# Substitutions in a nanobody against a DUF6429 domain-containing protein

Target, DUF6429 domain-containing protein: MNNDLREKVKELTLILLYLTSWEEELLDMKYRRSWKGYDFGILDELADDDLISSGHRSKSVAITDAGINKAKVLLKKYEIEVN

Starting nanobody, numbered sequentially along the chain: QVQLVESGGGLVQAGGSLRLSCAASGNISSIRVMGWYRQTPGSQRELVATILILGGRAAGNTNYVDSVKGRFTISGDNAKNTVYLQMSSLKPEDTAVYYCNLEQRNYGSGSTYDYWGQGTQVTVSS

In silico complex, binder last:
Amino acid sequence: MNNDLREKVKELTLILLYLTSWEEELLDMKYRRSWKGYDFGILDELADDDLISSGHRSKSVAITDAGINKAKVLLKKYEIEVN
Amino acid sequence: QVQLVESGGGLVQAGGSLRLSCAASGNISSIRVMGWYRQTPGSQRELVATILILGGRAAGNTNYVDSVKGRFTISGDNAKNTVYLQMSSLKPEDTAVYYCNLEQRNYGSGSTYDYWGQGTQVTVSS
Repeated sequence: MNNDLREKVKELTLILLYLTSWEEELLDMKYRRSWKGYDFGILDELADDDLISSGHRSKSVAITDAGINKAKVLLKKYEIEVN
Repeated sequence: QVQLVESGGGLVQAGGSLRLSCAASGNISSIRVMGWYRQTPGSQRELVATILILGGRAAGNTNYVDSVKGRFTISGDNAKNTVYLQMSSLKPEDTAVYYCNLEQRNYGSGSTYDYWGQGTQVTVSS
């Protein structure tokens, strides 16, 4: 997979993580989680970019503020409407 | 199984600054809320500032009581499992014992638990 295509896969994966995420709350602070249903190498790169947070032995990731903001920008880039 | 150690308190003149630190150790979840509460004798603990932490770097979601907005800043260093409260433009009304708090979800039980530090005294003289 060339770098250009891999970057698109990373972008689409972050979009999917965001779109399939659910909201949780801890001490009145809300955050989003999503299942680890994607290539682990891609998830590791998203975590290295501080877009998601993956815990050891967790079946899910949390999406950071940077990850949510990036996902919203990417939704516009890919012309995906959400309500 | 979580221990919190505060430091950085002390005596400071009004208008001065202090930086509180809270180091966490033990069985710390990647998703947690850490923060600072304060208490004067005869009163309930008051929330001062909280920050949501999502593993790697601090997530940035913060909450402050209105009386400290613009004067106090909470931040985190996840590599050290430590949060800081930078306190500026201190007033005598800020005199209190400041307690560090950590709340996290326990994977085994699914319950949330909170942990408290021993407290550090901040005294602001006129």

All structures and binding effects described here were predicted by computation, and none was measured.

## 1. Leu54→Gln

In the starting nanobody, the first parent, CDR2 residue Leu54 rested against target Tyr31 and Ala62 and made a backbone hydrogen bond to target Ser53. With glutamine there, predicted affinity was lower, so the parent was kept. The design could not be placed reliably on the target. A polar amide may be a poor substitute for leucine against this largely nonpolar patch.

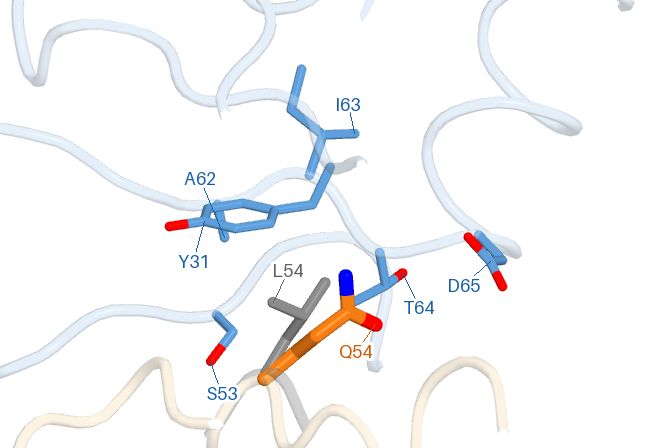
Leu54→Gln, with the old side chain in gray, the new one in orange and target residues including Tyr31, Ser53 and Ala62 in blue. Dashes in these pictures mark polar contacts in a single prediction; the text goes by what most predictions agree on, which may be fewer bonds.

## 2. Ser30→His/Leu54→Ile

Ser30 in CDR1 only grazed target Gly55, while Leu54 lay on target Tyr31 and Ala62. The pair gave higher predicted affinity and became the parent. His30 settled along target Ser53, Ser54 and Gly55, hydrogen-bonding to target Arg33, Ser53 and the Gly55 backbone. Ile54 touched target Tyr31 and Thr64. The imidazole, able both to pack and to hydrogen-bond, plausibly suited this small-residue loop, although this design did not separate the two substitutions.

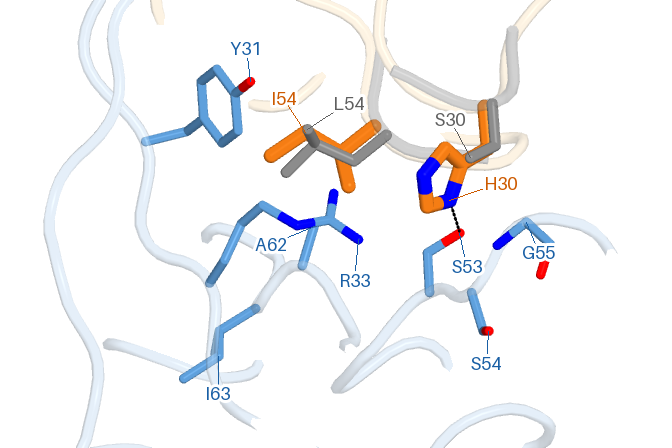
Ser30→His/Leu54→Ile beside target Tyr31, Arg33, Ser53, Ser54 and Gly55.

## 3. Arg32→Gly/Arg57→Ser

Arg32 in CDR1 had marginal contact with target Leu26, and Arg57 in CDR2 formed a salt bridge with target Asp50. Predicted affinity came out far lower, and the design was dropped. No dependable binding geometry emerged to explain why. Glycine may have loosened CDR1, but its effect could not be separated from the change at position 57.

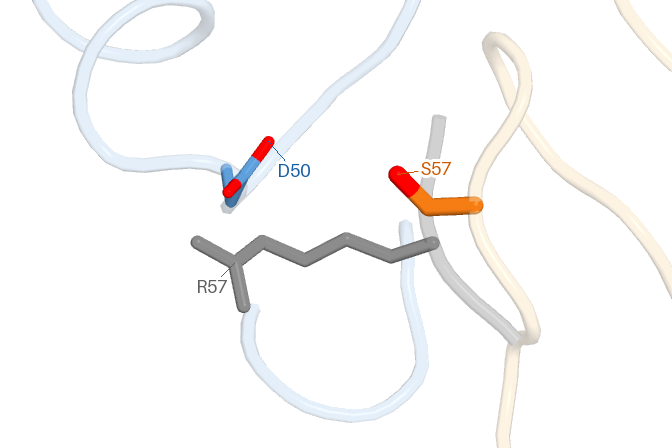
Arg57→Ser near target Asp50, overlaid on the parent's pose.

## 4. Glu103→Val

Glu103 in CDR3 lay against target Leu26 and Leu27. Valine gave higher predicted affinity and was carried forward. It touched the same leucines, so the gain probably came from better-matched chemistry. Partly burying a carboxylate costs it favorable contacts with water, whereas a hydrocarbon side chain benefits from the same burial.

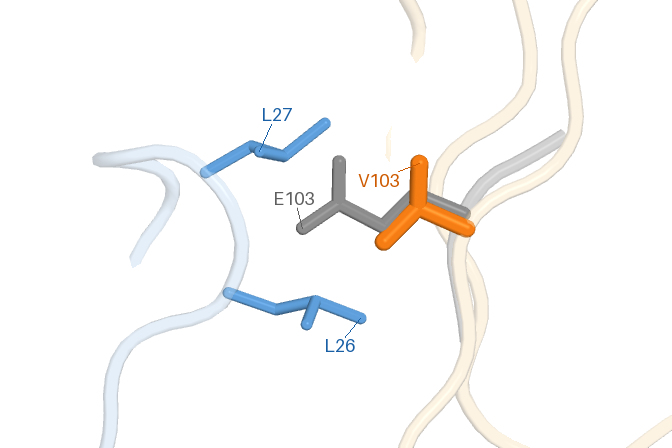
Glu103→Val with target Leu26 and Leu27.

## 5. Arg57→Pro/Tyr107→Phe

Arg57 was paired with target Asp50, and Tyr107 in CDR3 leaned on target Arg33. Predicted affinity was about the same, and the parent stayed. Pro57 scarcely reached Asp50, and Phe107 had no persistent target contact. Neither original interaction therefore seemed essential, though a compensating effect, such as proline stiffening its loop, remained possible.

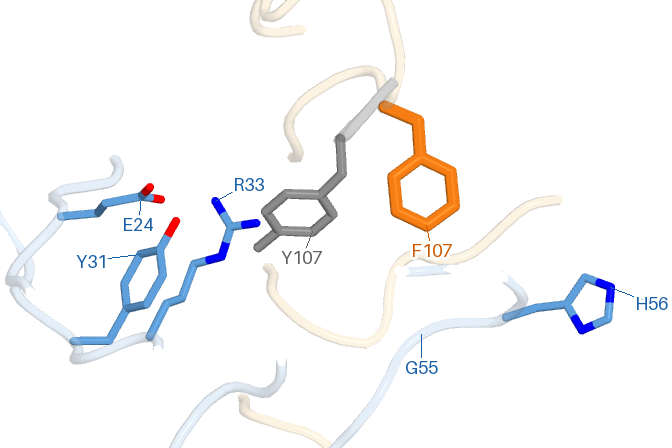
Tyr107→Phe among target residues including Arg33, Gly55 and His56.

## 6. Ile51→Leu

Ile51 in CDR2 just brushed target Met29. Exchanging it for its isomer left predicted affinity essentially unchanged, and the substitution was not kept. Leu51 made the same faint contact, suggesting that side-chain branching here mattered little to the interface.

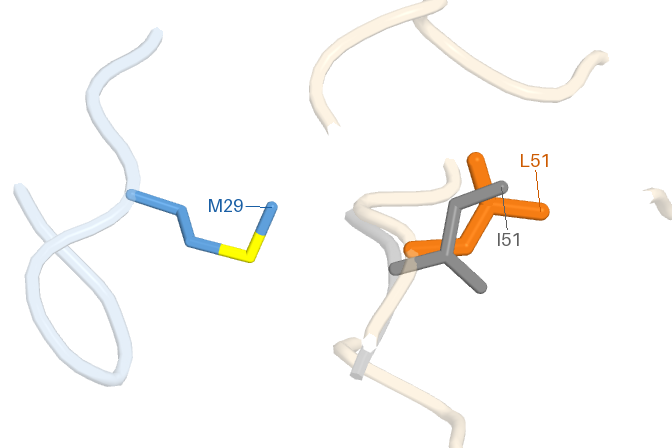
Ile51→Leu next to target Met29.

## 7. Val33→Pro/Tyr107→Ile

Val33 in CDR1 nestled against target Leu26, Leu27 and Met29, while Tyr107 contacted target Arg33. This design had far lower predicted affinity than the parent and was discarded. Its placement on the target was uncertain. Proline restricts the backbone and lacks an amide hydrogen, so it may have distorted the segment facing that hydrophobic cluster, but Ile107 could also have contributed.

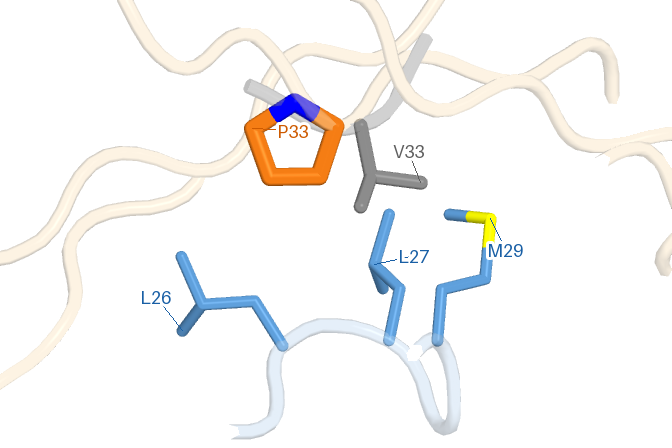
Val33→Pro with target Leu26, Leu27 and Met29.

## 8. Ile51→Thr/Val103→Ala

Ile51 was at the fringe of target Met29, and Val103 covered target Leu26 and Leu27. Predicted affinity hardly moved, leaving the parent in place. Thr51 stayed peripheral. Ala103 retained only Leu27, while binder Thr112 picked up Leu26 and may have compensated. Together with design 4, this suggested that being nonpolar mattered more at position 103 than having valine's exact size.

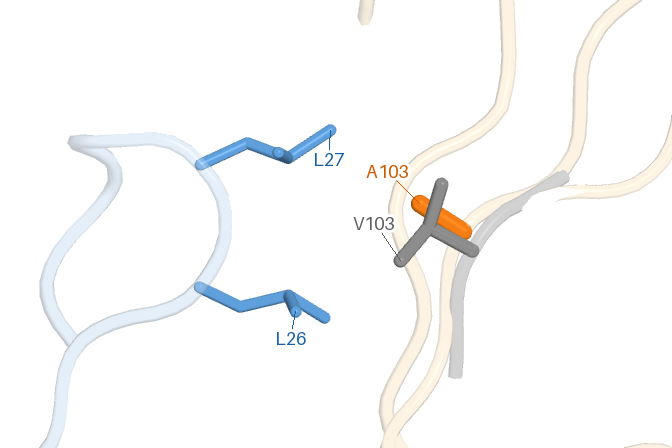
Val103→Ala beside target Leu26 and Leu27.

## 9. Val33→Ser/Leu52→Trp

Val33 faced target Leu26, Leu27 and Met29, and Leu52 in CDR2 spanned target Met29 and Tyr31. Far lower predicted affinity followed, and neither substitution was retained. The complex was too uncertain for contacts to be assigned. Serine could have weakened the hydrophobic packing and tryptophan could have crowded it, with the share of each unknown.

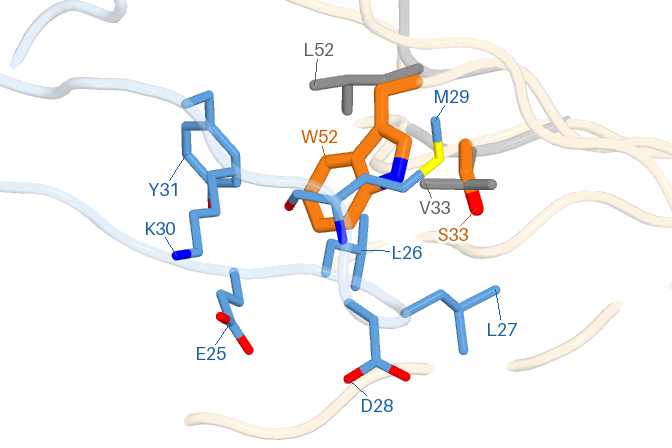
Val33→Ser/Leu52→Trp overlaid on the parent's pose, with target Leu26, Leu27, Met29 and Tyr31.

## 10. His30→Ser/Ile54→Leu

These substitutions restored two starting residues. In the parent, His30 engaged the target loop from Ser53 to Gly55, and Ile54 touched target Tyr31. Predicted affinity was lower, so His30 and Ile54 remained. Leu54 kept the Tyr31 contact and regained its backbone hydrogen bond to target Ser53, but Ser30 only skimmed the loop. The lost histidine contacts were the likelier cause, although both positions had again changed together.

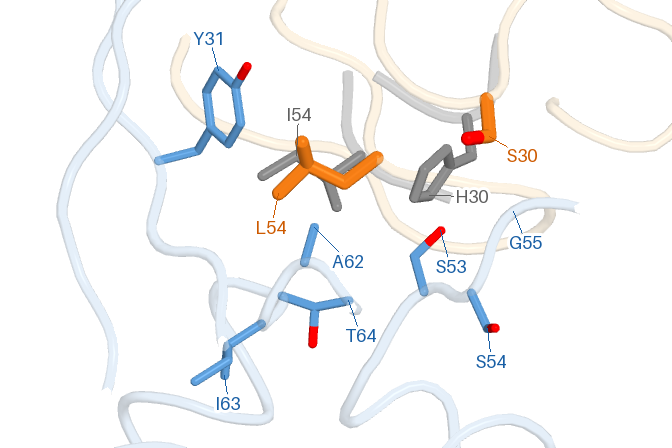
His30→Ser/Ile54→Leu near target Tyr31, Ser53, Ser54 and Gly55.

## 11. Ile31→Leu

Binder Ile31 in CDR1 sat against target Tyr31 and Ala62. With leucine, predicted affinity was comparable, and the parent was retained. Leu31 held on to Tyr31 but not Ala62, and binder His30 lost its hydrogen bond to target Ser53. Nonpolar contact with the aromatic ring may have been enough at this position.

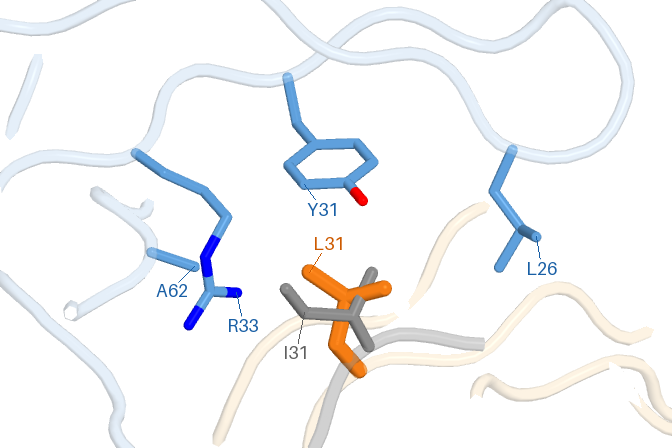
Ile31→Leu with target Leu26, Tyr31, Arg33 and Ala62.

## 12. Arg32→Tyr/Arg57→Glu

Arg32 made only glancing contact with target Leu26, whereas Arg57 offered a positive charge to target Asp50. The result was lower predicted affinity, and the design was set aside. Tyr32 remained marginal, Glu57 put a negative charge close to Asp50, and the hydrogen bond from binder His30 to target Ser53 disappeared. Since design 5 had tolerated losing the salt bridge, repulsion was a more plausible explanation, though Tyr32 could not be excluded.

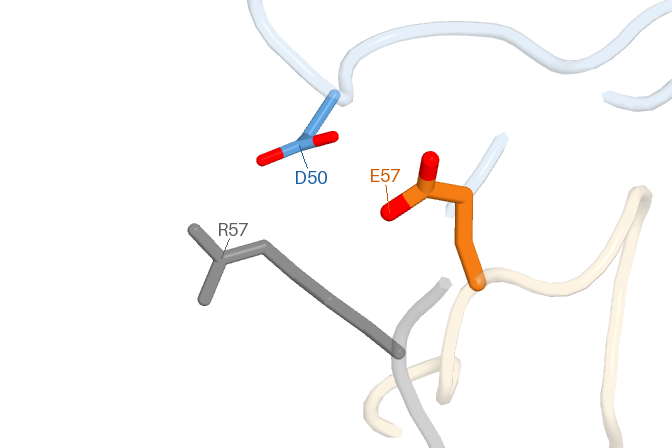
Arg57→Glu beside target Asp50.

## 13. Leu52→Pro/Tyr107→Leu

Leu52 was in contact with target Met29 and Tyr31, and Tyr107 with target Arg33. Predicted affinity was far lower, and the parent stood. No trustworthy arrangement of the complex was found. Proline may have both reduced hydrophobic contact and bent CDR2. As in design 7, however, position 107 lost its aromatic ring at the same time.

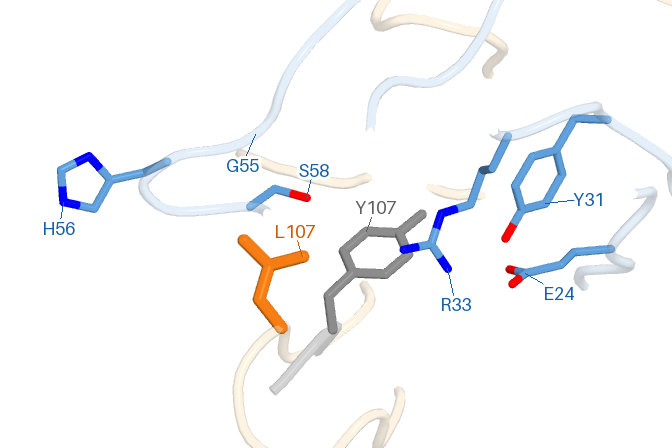
Tyr107→Leu overlaid on the parent's pose, near target Arg33, Gly55 and His56.

## 14. Thr50→Lys/Arg57→Ser

Thr50 in CDR2 hardly reached target Met29, and Arg57 held its salt bridge to target Asp50. Predicted affinity was higher, making this design the new parent. Lys50 lay along Met29 and hydrogen-bonded to the backbone of target Leu27. Binder Ser57 and Gly56 made backbone hydrogen bonds to Asp50, and binder Tyr107 gained contact with target His56.

Lysine probably suited its site because its long hydrocarbon stem can cover methionine while its amine reaches a carbonyl. Neither substitution was tested alone, but the tolerance of Ser57 here pointed toward Gly32 as the problem in design 3.

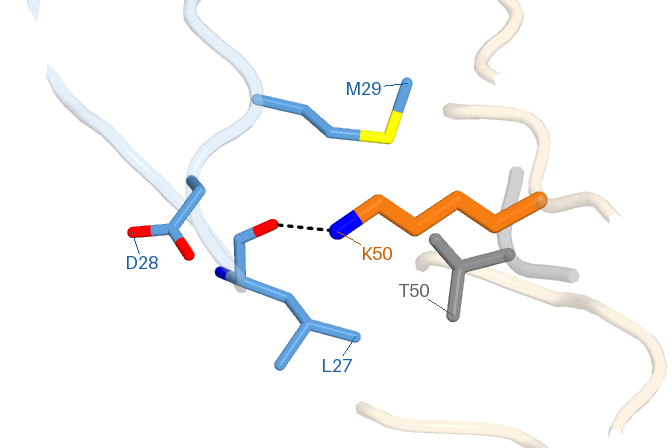
Thr50→Lys with target Leu27, Asp28 and Met29.

## 15. His30→Ser

His30 lay across target Ser53, Ser54 and Gly55, with hydrogen bonds to Ser53 and the Gly55 backbone. Reverting it alone gave lower predicted affinity, so histidine stayed. Ser30 made only slight contact with the loop, and binder Tyr107 came away from target His56. This isolated a contribution from His30, most likely because serine is too short to engage the loop in the same way.

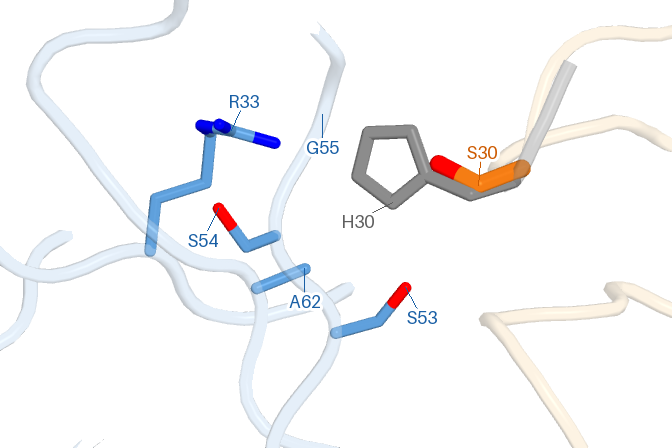
His30→Ser beside target Arg33, Ser53, Ser54 and Gly55.

## 16. Gly55→Tyr/Ser57→Gly

Binder Gly55 in CDR2 lightly touched target Asp50 and Ser53, and Ser57 made a backbone hydrogen bond to Asp50. The pair had lower predicted affinity and was not adopted. Tyr55 merely brushed Ser53, and Gly57 had no lasting contact. Binder Gly56 and His30 lost their hydrogen bonds to target Asp50 and Ser53, respectively, and binder Ile54 left target Tyr31. Such scattered losses suggested a reshaped CDR2, which either removing or adding a glycine could cause.

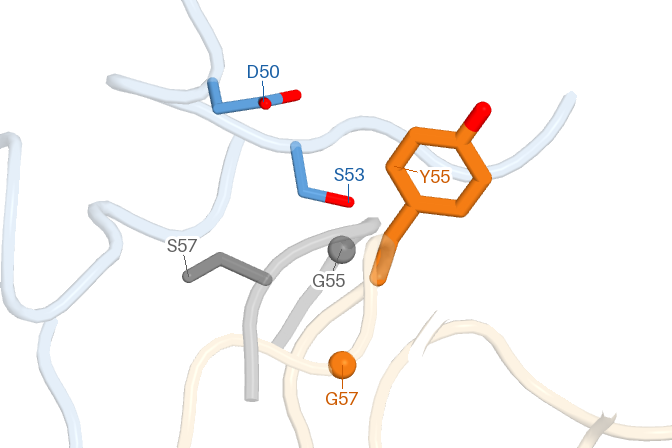
Gly55→Tyr/Ser57→Gly near target Asp50 and Ser53.

## The final design and what the target favors

Design 14 was the best overall, carrying Ser30→His/Thr50→Lys/Leu54→Ile/Arg57→Ser/Glu103→Val. Its predicted affinity was far higher than that of the starting nanobody, and its interface was modelled with moderate confidence.

Final sequence: QVQLVESGGGLVQAGGSLRLSCAASGNISHIRVMGWYRQTPGSQRELVAKILIIGGSAAGNTNYVDSVKGRFTISGDNAKNTVYLQMSSLKPEDTAVYYCNLVQRNYGSGSTYDYWGQGTQVTVSS

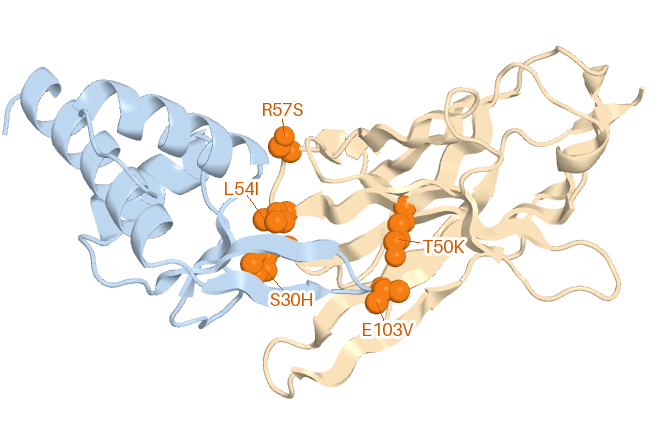
The whole final complex, with the target in pale blue, the binder in pale orange and side chains that differ from the start as orange spheres.

The predictions favored nonpolar coverage of target Leu26, Leu27, Met29 and Tyr31, supplied by binder Ile31, Val33, Leu52, Ile54 and Val103. Modest aliphatic side chains suited this surface, with leucine tolerated at 31 and alanine at 103.

Around that core, they favored side chains that combine packing with hydrogen bonding: His30 against the target's Ser53 to Gly55 loop, and Lys50, introduced with Ser57, against target Met29 and the Leu27 backbone. Backbone hydrogen bonds from binder positions 56 and 57 could engage target Asp50 without a salt bridge. Binder Gly60 and Asn61 also hydrogen-bonded to target Asp65, Asn61 to the target Lys30 backbone, and Arg105 to the target Glu25 backbone, though these positions were never varied.

Single substitutions argued against serine at binder position 30, glutamine at 54 and glutamate at 103. Less certainly, because they were tested in pairs, the predictions disfavored glycine at 32, proline or serine at 33, proline or tryptophan at 52, a negative charge at 57, and Tyr55 combined with Gly57. Aliphatic residues at 107 appeared only alongside prolines, so keeping an aromatic ring there remained the cautious choice.